# Reading a minibinder's interface with DinB

The binder covers a mostly helical surface of the damage-inducible protein DinB from Alphaproteobacteria. An alanine-rich, nonpolar stretch forms the middle, with basic side chains at one end and a glycine-containing loop along one edge.

Target sequence: MSDPAYFQTLADYNRWANALLYGAVAQLSDHARKANRQGFFGSIHNTLNHILVGDRLWMSRFPGQAAYSYKLDDVPFEDFEDLAKARRAQDALIVAFVAAMDGSTLADTLTYTNTRGETFSMQRALILGHFFNHQTHHRGQAHHMLGTAGAEPPPLDLMYYLREKALA

Starting binder, 82 residues: SFQAAINYYRSLSKRAVYRAAKALLEVFLEDEDLKEDLIAKVGDKLDEYIEAIEEFEESDEPGEDVEELIDELLEQLGSVLN

This is the structural model for those sequences.
Amino acid sequence: MSDPAYFQTLADYNRWANALLYGAVAQLSDHARKANRQGFFGSIHNTLNHILVGDRLWMSRFPGQAAYSYKLDDVPFEDFEDLAKARRAQDALIVAFVAAMDGSTLADTLTYTNTRGETFSMQRALILGHFFNHQTHHRGQAHHMLGTAGAEPPPLDLMYYLREKALA
Amino acid sequence: SFQAAINYYRSLSKRAVYRAAKALLEVFLEDEDLKEDLIAKVGDKLDEYIEAIEEFEESDEPGEDVEELIDELLEQLGSVLN
């Protein structure tokens, strides 16, 4: 049975990592954020939008959560300041969402329909595992593209967060 | 919307509401912009909300007034995020 405290740690880490990543991206010009760097979604800006789209789609499949309709390559936020505000709000909502869960809820199965209309059943804990893994995967892409833009990518390893939390 | 999530947490348990409110309050107190927005909305009552969170944490059977303050806090936090 998966431990709710572990997912709470991942939600807090996710918020910490996004704050650092967005802080570094904020120092780029808008042109540099949107330049095609041959990423899977082209640019840093598109990659950051995709992470938010993924968050909203996956959360929308759980009971009680806001409904969203997106294509996977949608860019709902063209303005970077609007995107950054949405990211901070989304990270706060993710923290609350995970905090409200318990061990029995995590063990339950979720049935959902993907963007192609296909229906699946999956343990909620595995969906949350994917949820945070998806964030980390695409943050890594944005982190790499910061380097190609001539910026210094911030250190985002989970262990840096865990050590900082232990010293606080 | 976040109101739908709040209503769902209410349907689960008082403890689900508490866990969501505590976690979200901690986020707000760490983020200066969210903290300013919260203080602007609730003013003097912030101290009462913090005390209610602490009292709920220390008790297996907190009073109905503590539970109501925590529920109110969660609504206020959600309202700021809307």

Binder helix 1 lies against the target's P63–G64 loop, L93 and A100. Helix 2 crosses target A92, V95, A96 and A99, and helix 5 adds L81. The binder's E30, D31 and D33 pair with target R15 and R88.

All structures and binding effects here are computed by a model, not measured. Each candidate mutates the incumbent, the best design so far, and is compared with it. Mutations always belong to the binder.

## 1. F2M and D31P

In the model, F2M with D31P appears to compromise binding. Methionine touches target L93 as phenylalanine does, but proline in the loop after helix 2 gives up the salt bridge to target R88. That lost charge pair is a plausible cause, though neither mutation is tested alone. The starting design remains the incumbent.

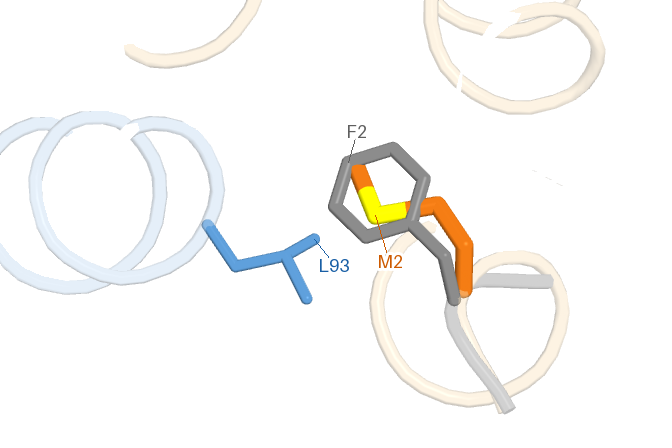
F2M beside target L93, with the old side chain gray, the new one orange and target residues blue. In every panel, a dashed line is a polar contact in that particular model; the text follows the consensus of the predictions, so the two can differ.

## 2. F2M and A20L

Swapped into the incumbent, F2M and A20L are predicted to impair binding severely. M2 still meets target L93. In helix 2, A20 only grazes target A96, A99 and A100, whereas leucine presses on A96 and A100. The binder shifts, and helix 1 trades its contacts with target G64 for F97. The leucine may act as a wedge between closely fitted helices.

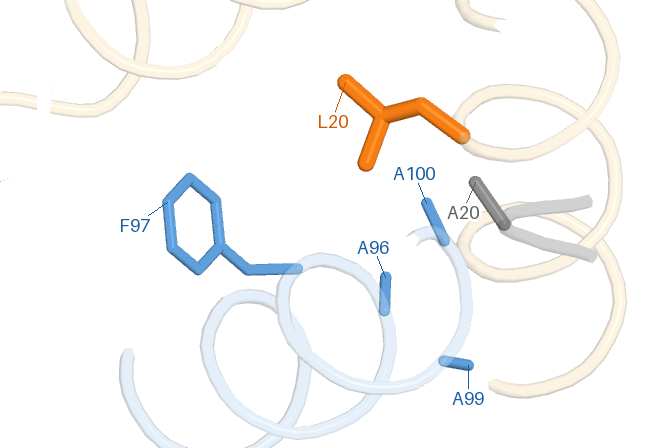
A20L with target A96, F97, A99 and A100.

## 3. R19V and A23W

If the binder acquires R19V and A23W, the complex is expected to be far less stable. Binder R19 hydrogen-bonds to the backbone of target A99 and A100, which valine's side chain cannot do. Tryptophan adds great bulk where A23 just brushes target V95 and A99. The model finds no reliable placement for this candidate, so both explanations are conjecture.

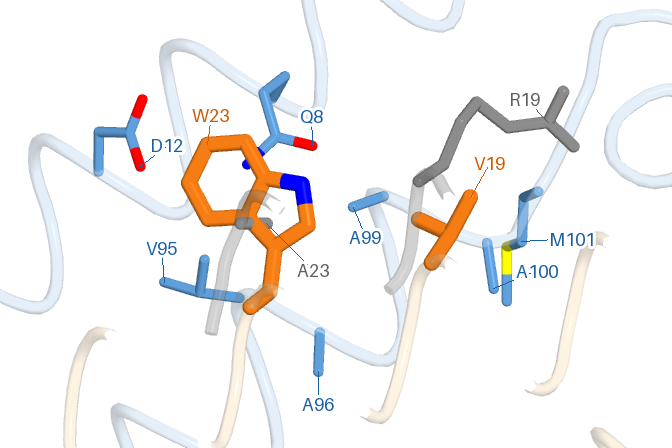
R19V and A23W with target residues including V95, A96, A99 and A100.

## 4. R19I and D31Y

With R19I and D31Y, predicted binding goes down sharply. Isoleucine keeps contact with target A99 but forfeits arginine's hydrogen bonds. Tyrosine rests against target R15 and R88 without aspartate's charge. A new salt bridge from binder D37 to target K85 evidently cannot make up for the changes.

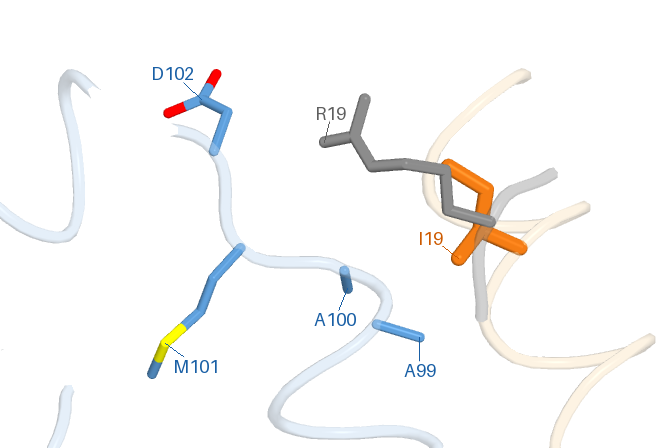
R19I with target A99, A100, M101 and D102.

## 5. A4L, L12Y and L24E

Against the target, the A4L, L12Y and L24E candidate is predicted to perform far worse than the incumbent. The first two enlarge residues that skim target G64 and A100, respectively. L24E puts a carboxylate where leucine covers target A92 and A96, and burying an unpaired charge is usually costly. That makes it the natural suspect, but no trustworthy pose emerges to confirm it.

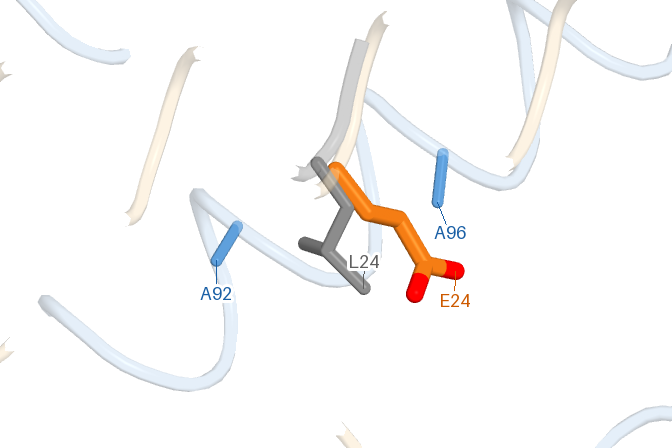
L24E laid onto the earlier design's pose, with target A92 and A96.

## 6. A4V and L81I

In the model, A4V with L81I appears to be neutral. Valine turns a glancing contact with target G64 into a firmer one. Isoleucine keeps target A89 and L93 but lets go of A92. Either both conservative changes are tolerated or their effects cancel, and the incumbent stays.

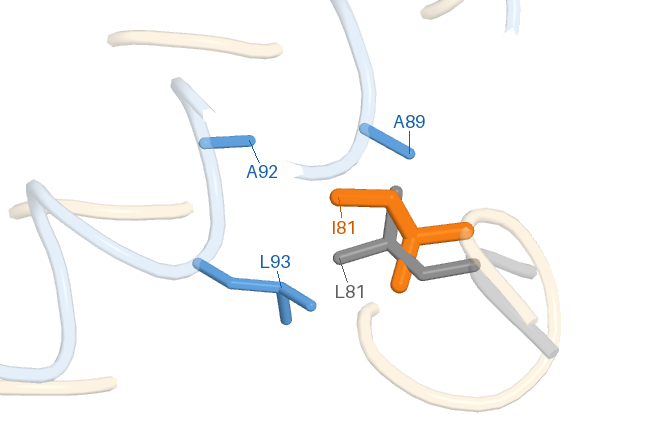
L81I with target A89, A92 and L93.

## 7. S1D and A20L

Introduced into the incumbent, S1D and A20L greatly impair predicted binding. The first residue remains marginal, moving from near target A66 toward R56 and L93. L20 leans on target A96, the binder shifts again, and its R19 loses hold of target A99. Two different pairings of A20L now fare badly, which suggests that this position needs to stay small.

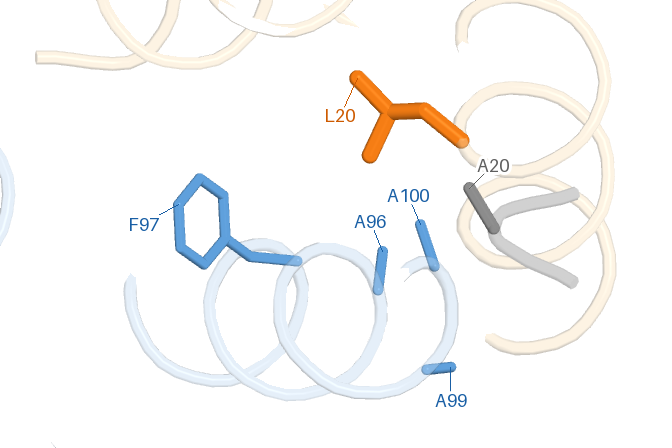
A20L with target A96, F97, A99 and A100.

## 8. L29E, I50K and Q76E

With L29E, I50K and Q76E, the complex is expected to be about as stable as before. These positions, in helices 2, 4 and 5, make no lasting contact with the target before or after. The added charges seem tolerated away from the interface, but they are not carried forward.

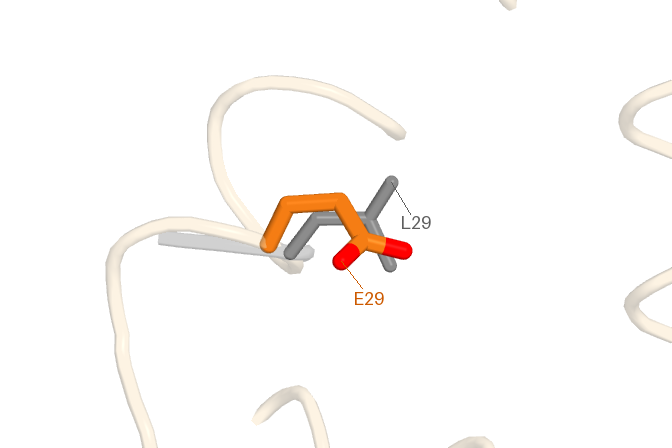
L29E, with no target residue close enough to be drawn.

## 9. Y8R, L24F and V27L

Under Y8R, L24F and V27L, predicted binding falls steeply. Arginine abandons the tyrosine's contacts with target P63 and G64. F24 adds target L93 to A92 and A96, while L27 keeps valine's partners, R15, A92 and V95. The binder moves, and its A5 loses a backbone hydrogen bond to target G64. Extra bulk on helix 2 and a weakened grip on the loop may both contribute.

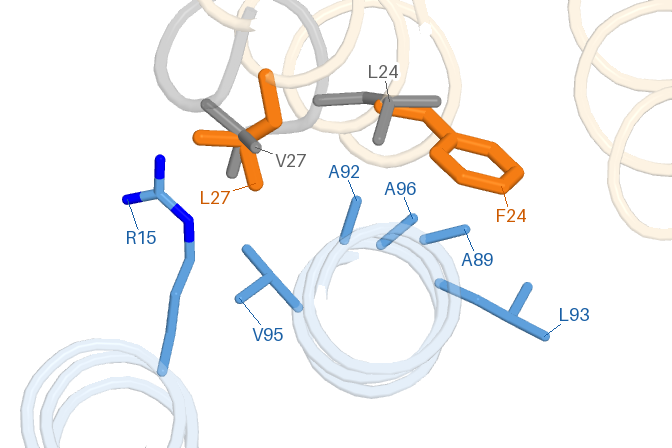
V27L and L24F with target R15, A89, A92, L93, V95 and A96.

## 10. Y9F, V27A and L81M

The Y9F, V27A and L81M candidate is predicted to perform on par with the incumbent. F9 keeps target A100 and adds F97. A27 gives up target V95 but retains A92, and its backbone hydrogen-bonds to R15. M81 holds target A89 and L93 without A92.

The pose shifts here too, breaking the bond from binder A5 to target G64, so neither event is necessarily harmful. New contacts from binder Y8 to target F62 and F97 may compensate. The incumbent is unchanged.

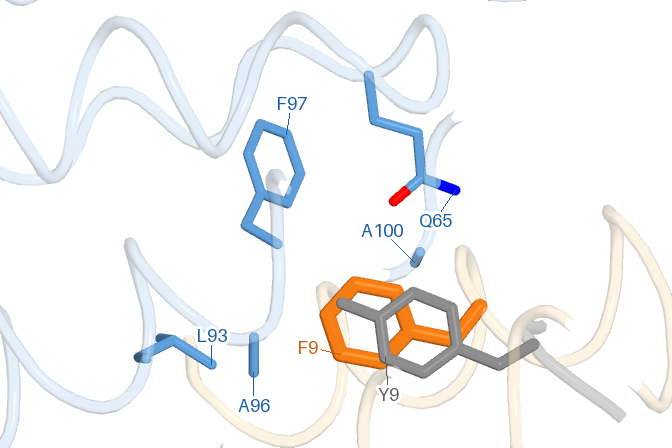
Y9F with target Q65, L93, A96, F97 and A100.

## 11. F2Y, A5M and D60G

In the model, F2Y, A5M and D60G together appear to compromise binding. Y2 stays on target L93. M5 keeps the backbone bond to target G64 and adds Q65 and L93, while loop position 60 remains away from the target. Binder Y8 even gains a hydrogen bond to target R124. The contacts do not explain the decline.

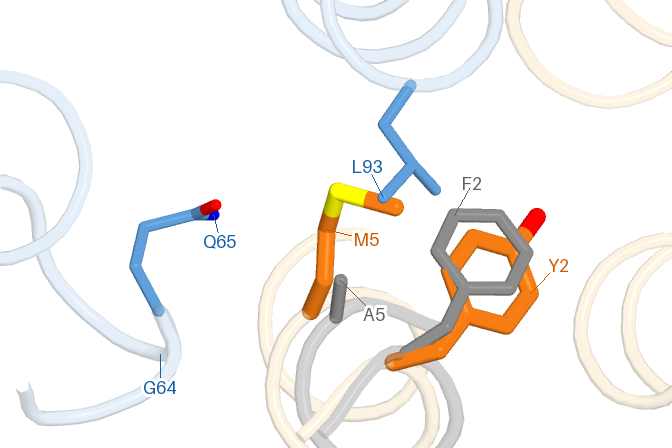
A5M and F2Y with target G64, Q65 and L93.

## 12. Y8L, Y9I and V27F

Swapped into the incumbent, Y8L, Y9I and V27F are predicted to impair binding heavily. L8 leaves target P63 and G64 for F62 and F97, and I9 adds F97 to A100. F27 spreads beyond valine's partners to target R88 and D91, and the binder is displaced. The ring may be too large for this site, although replacing both tyrosines could matter as much.

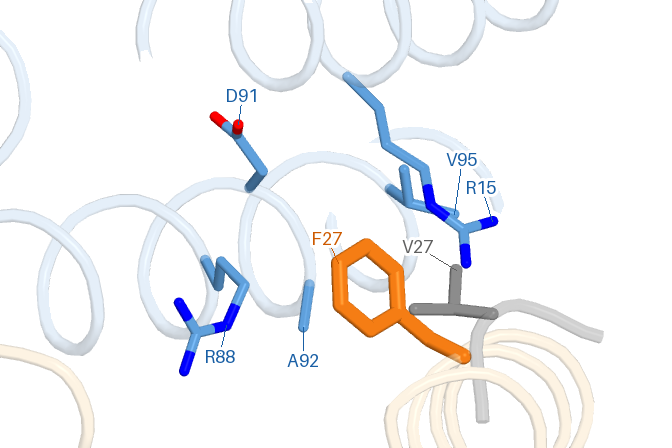
V27F with target R15, R88, D91, A92 and V95.

## 13. D33E and L34F

If the binder acquires D33E and L34F, the complex is expected to be more stable. Both sit in helix 3. Aspartate pairs only with target R88, while the longer glutamate bridges both K85 and R88. Leucine makes no lasting target contact, but phenylalanine lies against R88 and A89.

Charge pairing and nonpolar cover probably both suit this patch, since arginine offers a charged tip and a hydrocarbon stem. The credit cannot be divided, and this candidate becomes the incumbent.

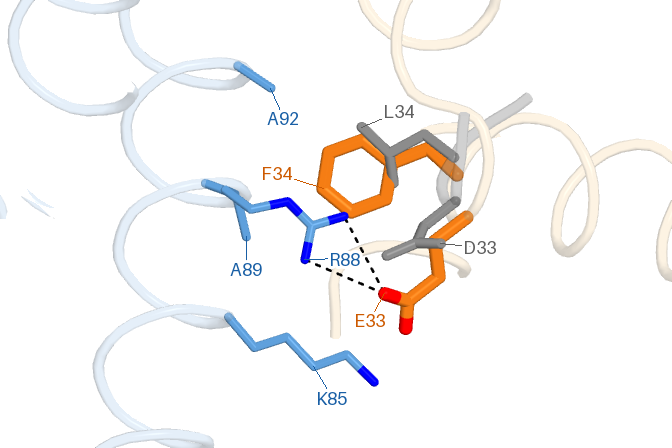
D33E and L34F with target K85, R88, A89 and A92.

## 14. R19Y, V27Q and F34E

With R19Y, V27Q and F34E, predicted binding drops a long way. Y19 touches target A96, A99 and A100 without arginine's hydrogen bonds. Q27 leaves target R15, A92 and V95 for R88. E34 exchanges the ring's contacts for a salt bridge to R88. The binder shifts and its L24 slips off target A92, suggesting that another charge pair cannot replace the original fit.

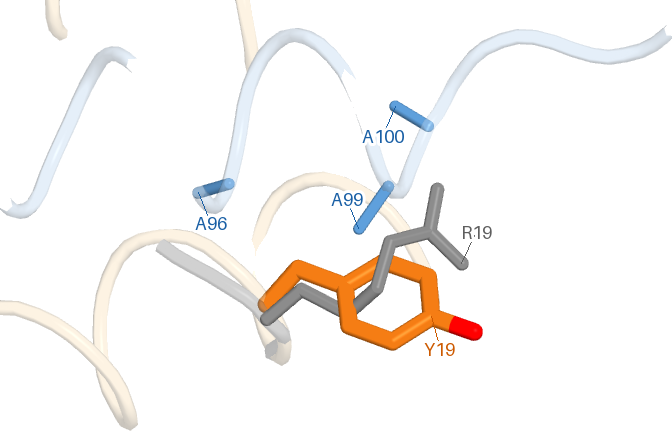
R19Y with target A96, A99 and A100, the old binder laid onto the new pose.

## 15. K35L, D71E and Q76N

Against the target, the K35L, D71E and Q76N candidate is predicted to perform better than the incumbent. Position 35 in helix 3 and positions 71 and 76 in helix 5 have no persistent target contact before or after. Binder A4 settles onto target G64, but that hardly explains the gain, which may arise indirectly through the binder's fold. All three mutations join the incumbent.

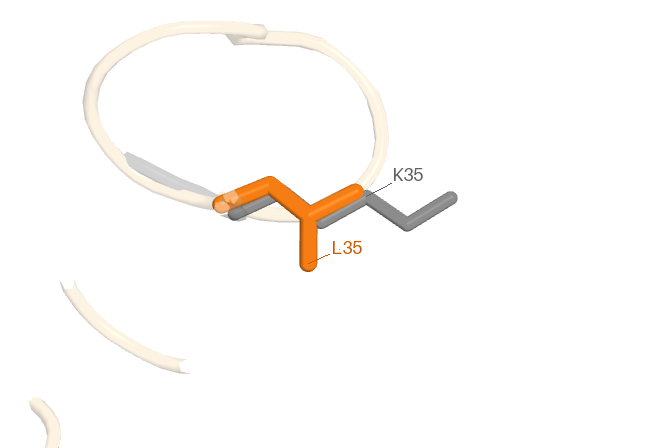
K35L, with no target residue close enough to be drawn.

## 16. A16G, V27L and F34L

In the model, A16G, V27L and F34L appear to compromise binding badly. Glycine removes the methyl group resting on target A100 and may loosen helix 2. L27 keeps valine's partners, but L34 loses target R88 and A89. Helix 1 also releases target G64 and R124. The result fits a useful role for F34 and a size limit at position 27 without isolating either.

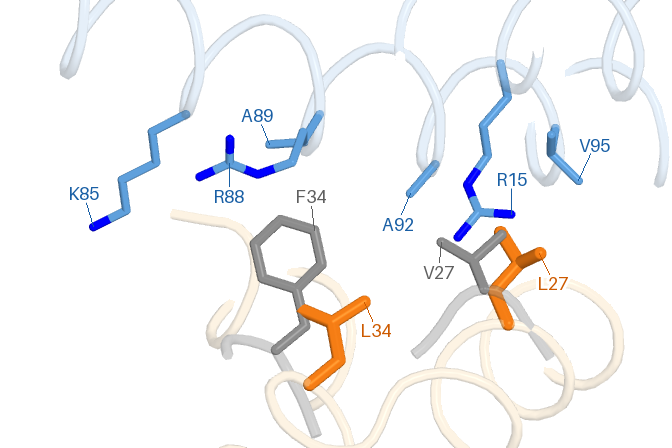
V27L and F34L with target R15, K85, R88, A89, A92 and V95.

## 17. E26D and L73A

Introduced into the incumbent, E26D and L73A leave predicted binding essentially unaltered. Neither position, in helices 2 and 5, engages the target in either form. Binder A23 gains contact with target V95, while R19 loses its hydrogen bond to target A100. These small adjustments may offset each other, and the incumbent stands.

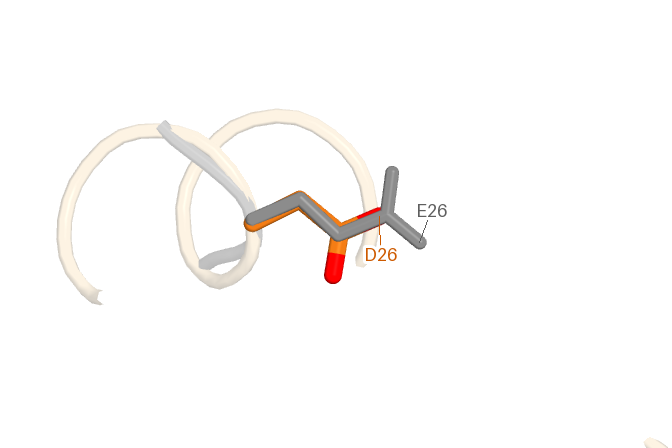
E26D, with no target residue close enough to be drawn.

## What this target wants

The best design is candidate 15, which carries D33E, L34F, K35L, D71E and Q76N. It has a confidently modelled interface and is predicted to bind better than the start.

Final binder: SFQAAINYYRSLSKRAVYRAAKALLEVFLEDEEFLEDLIAKVGDKLDEYIEAIEEFEESDEPGEDVEELIEELLENLGSVLN

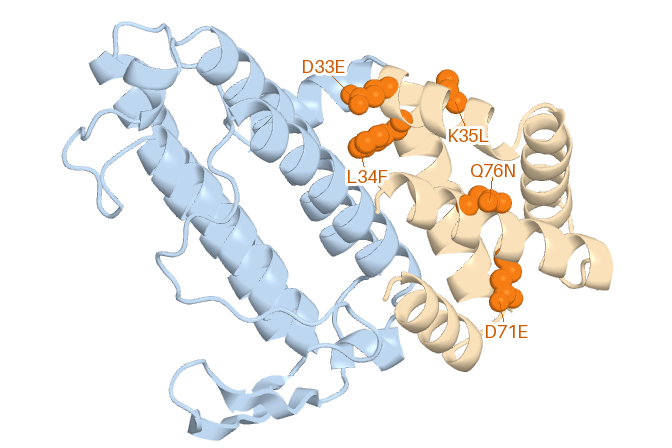
The final complex, with the target pale blue, the binder pale orange and side chains that differ from the start as orange spheres.

Because mutations come in groups, the preferences at single positions are inferences. Over the target's alanine-rich helix, the predictions favor a close, nonpolar fit: alanine at binder positions 16, 20 and 23, leucine at 24, and valine or possibly alanine at 27. Binder R19 bonds to the backbone of target A99 and A100, and every candidate replacing it fares far worse.

At target R15, K85 and R88, the predictions favor acidic binder residues E30, D31 and E33, with aromatic F34 against target R88 and A89. Helix 1 contributes F2 on target L93, small residues beside G64, Y8 at P63 and R124, and an aromatic at position 9 over A100. Binder position 81 appears to accept leucine, isoleucine or methionine.

The predictions argue against enlarging binder positions 20, 23 or 27, burying a charge at 24, and removing R19, D31 or the rings at 8 and 34. Extra contacts alone are a poor guide, since several candidates gain them while their predicted binding falls.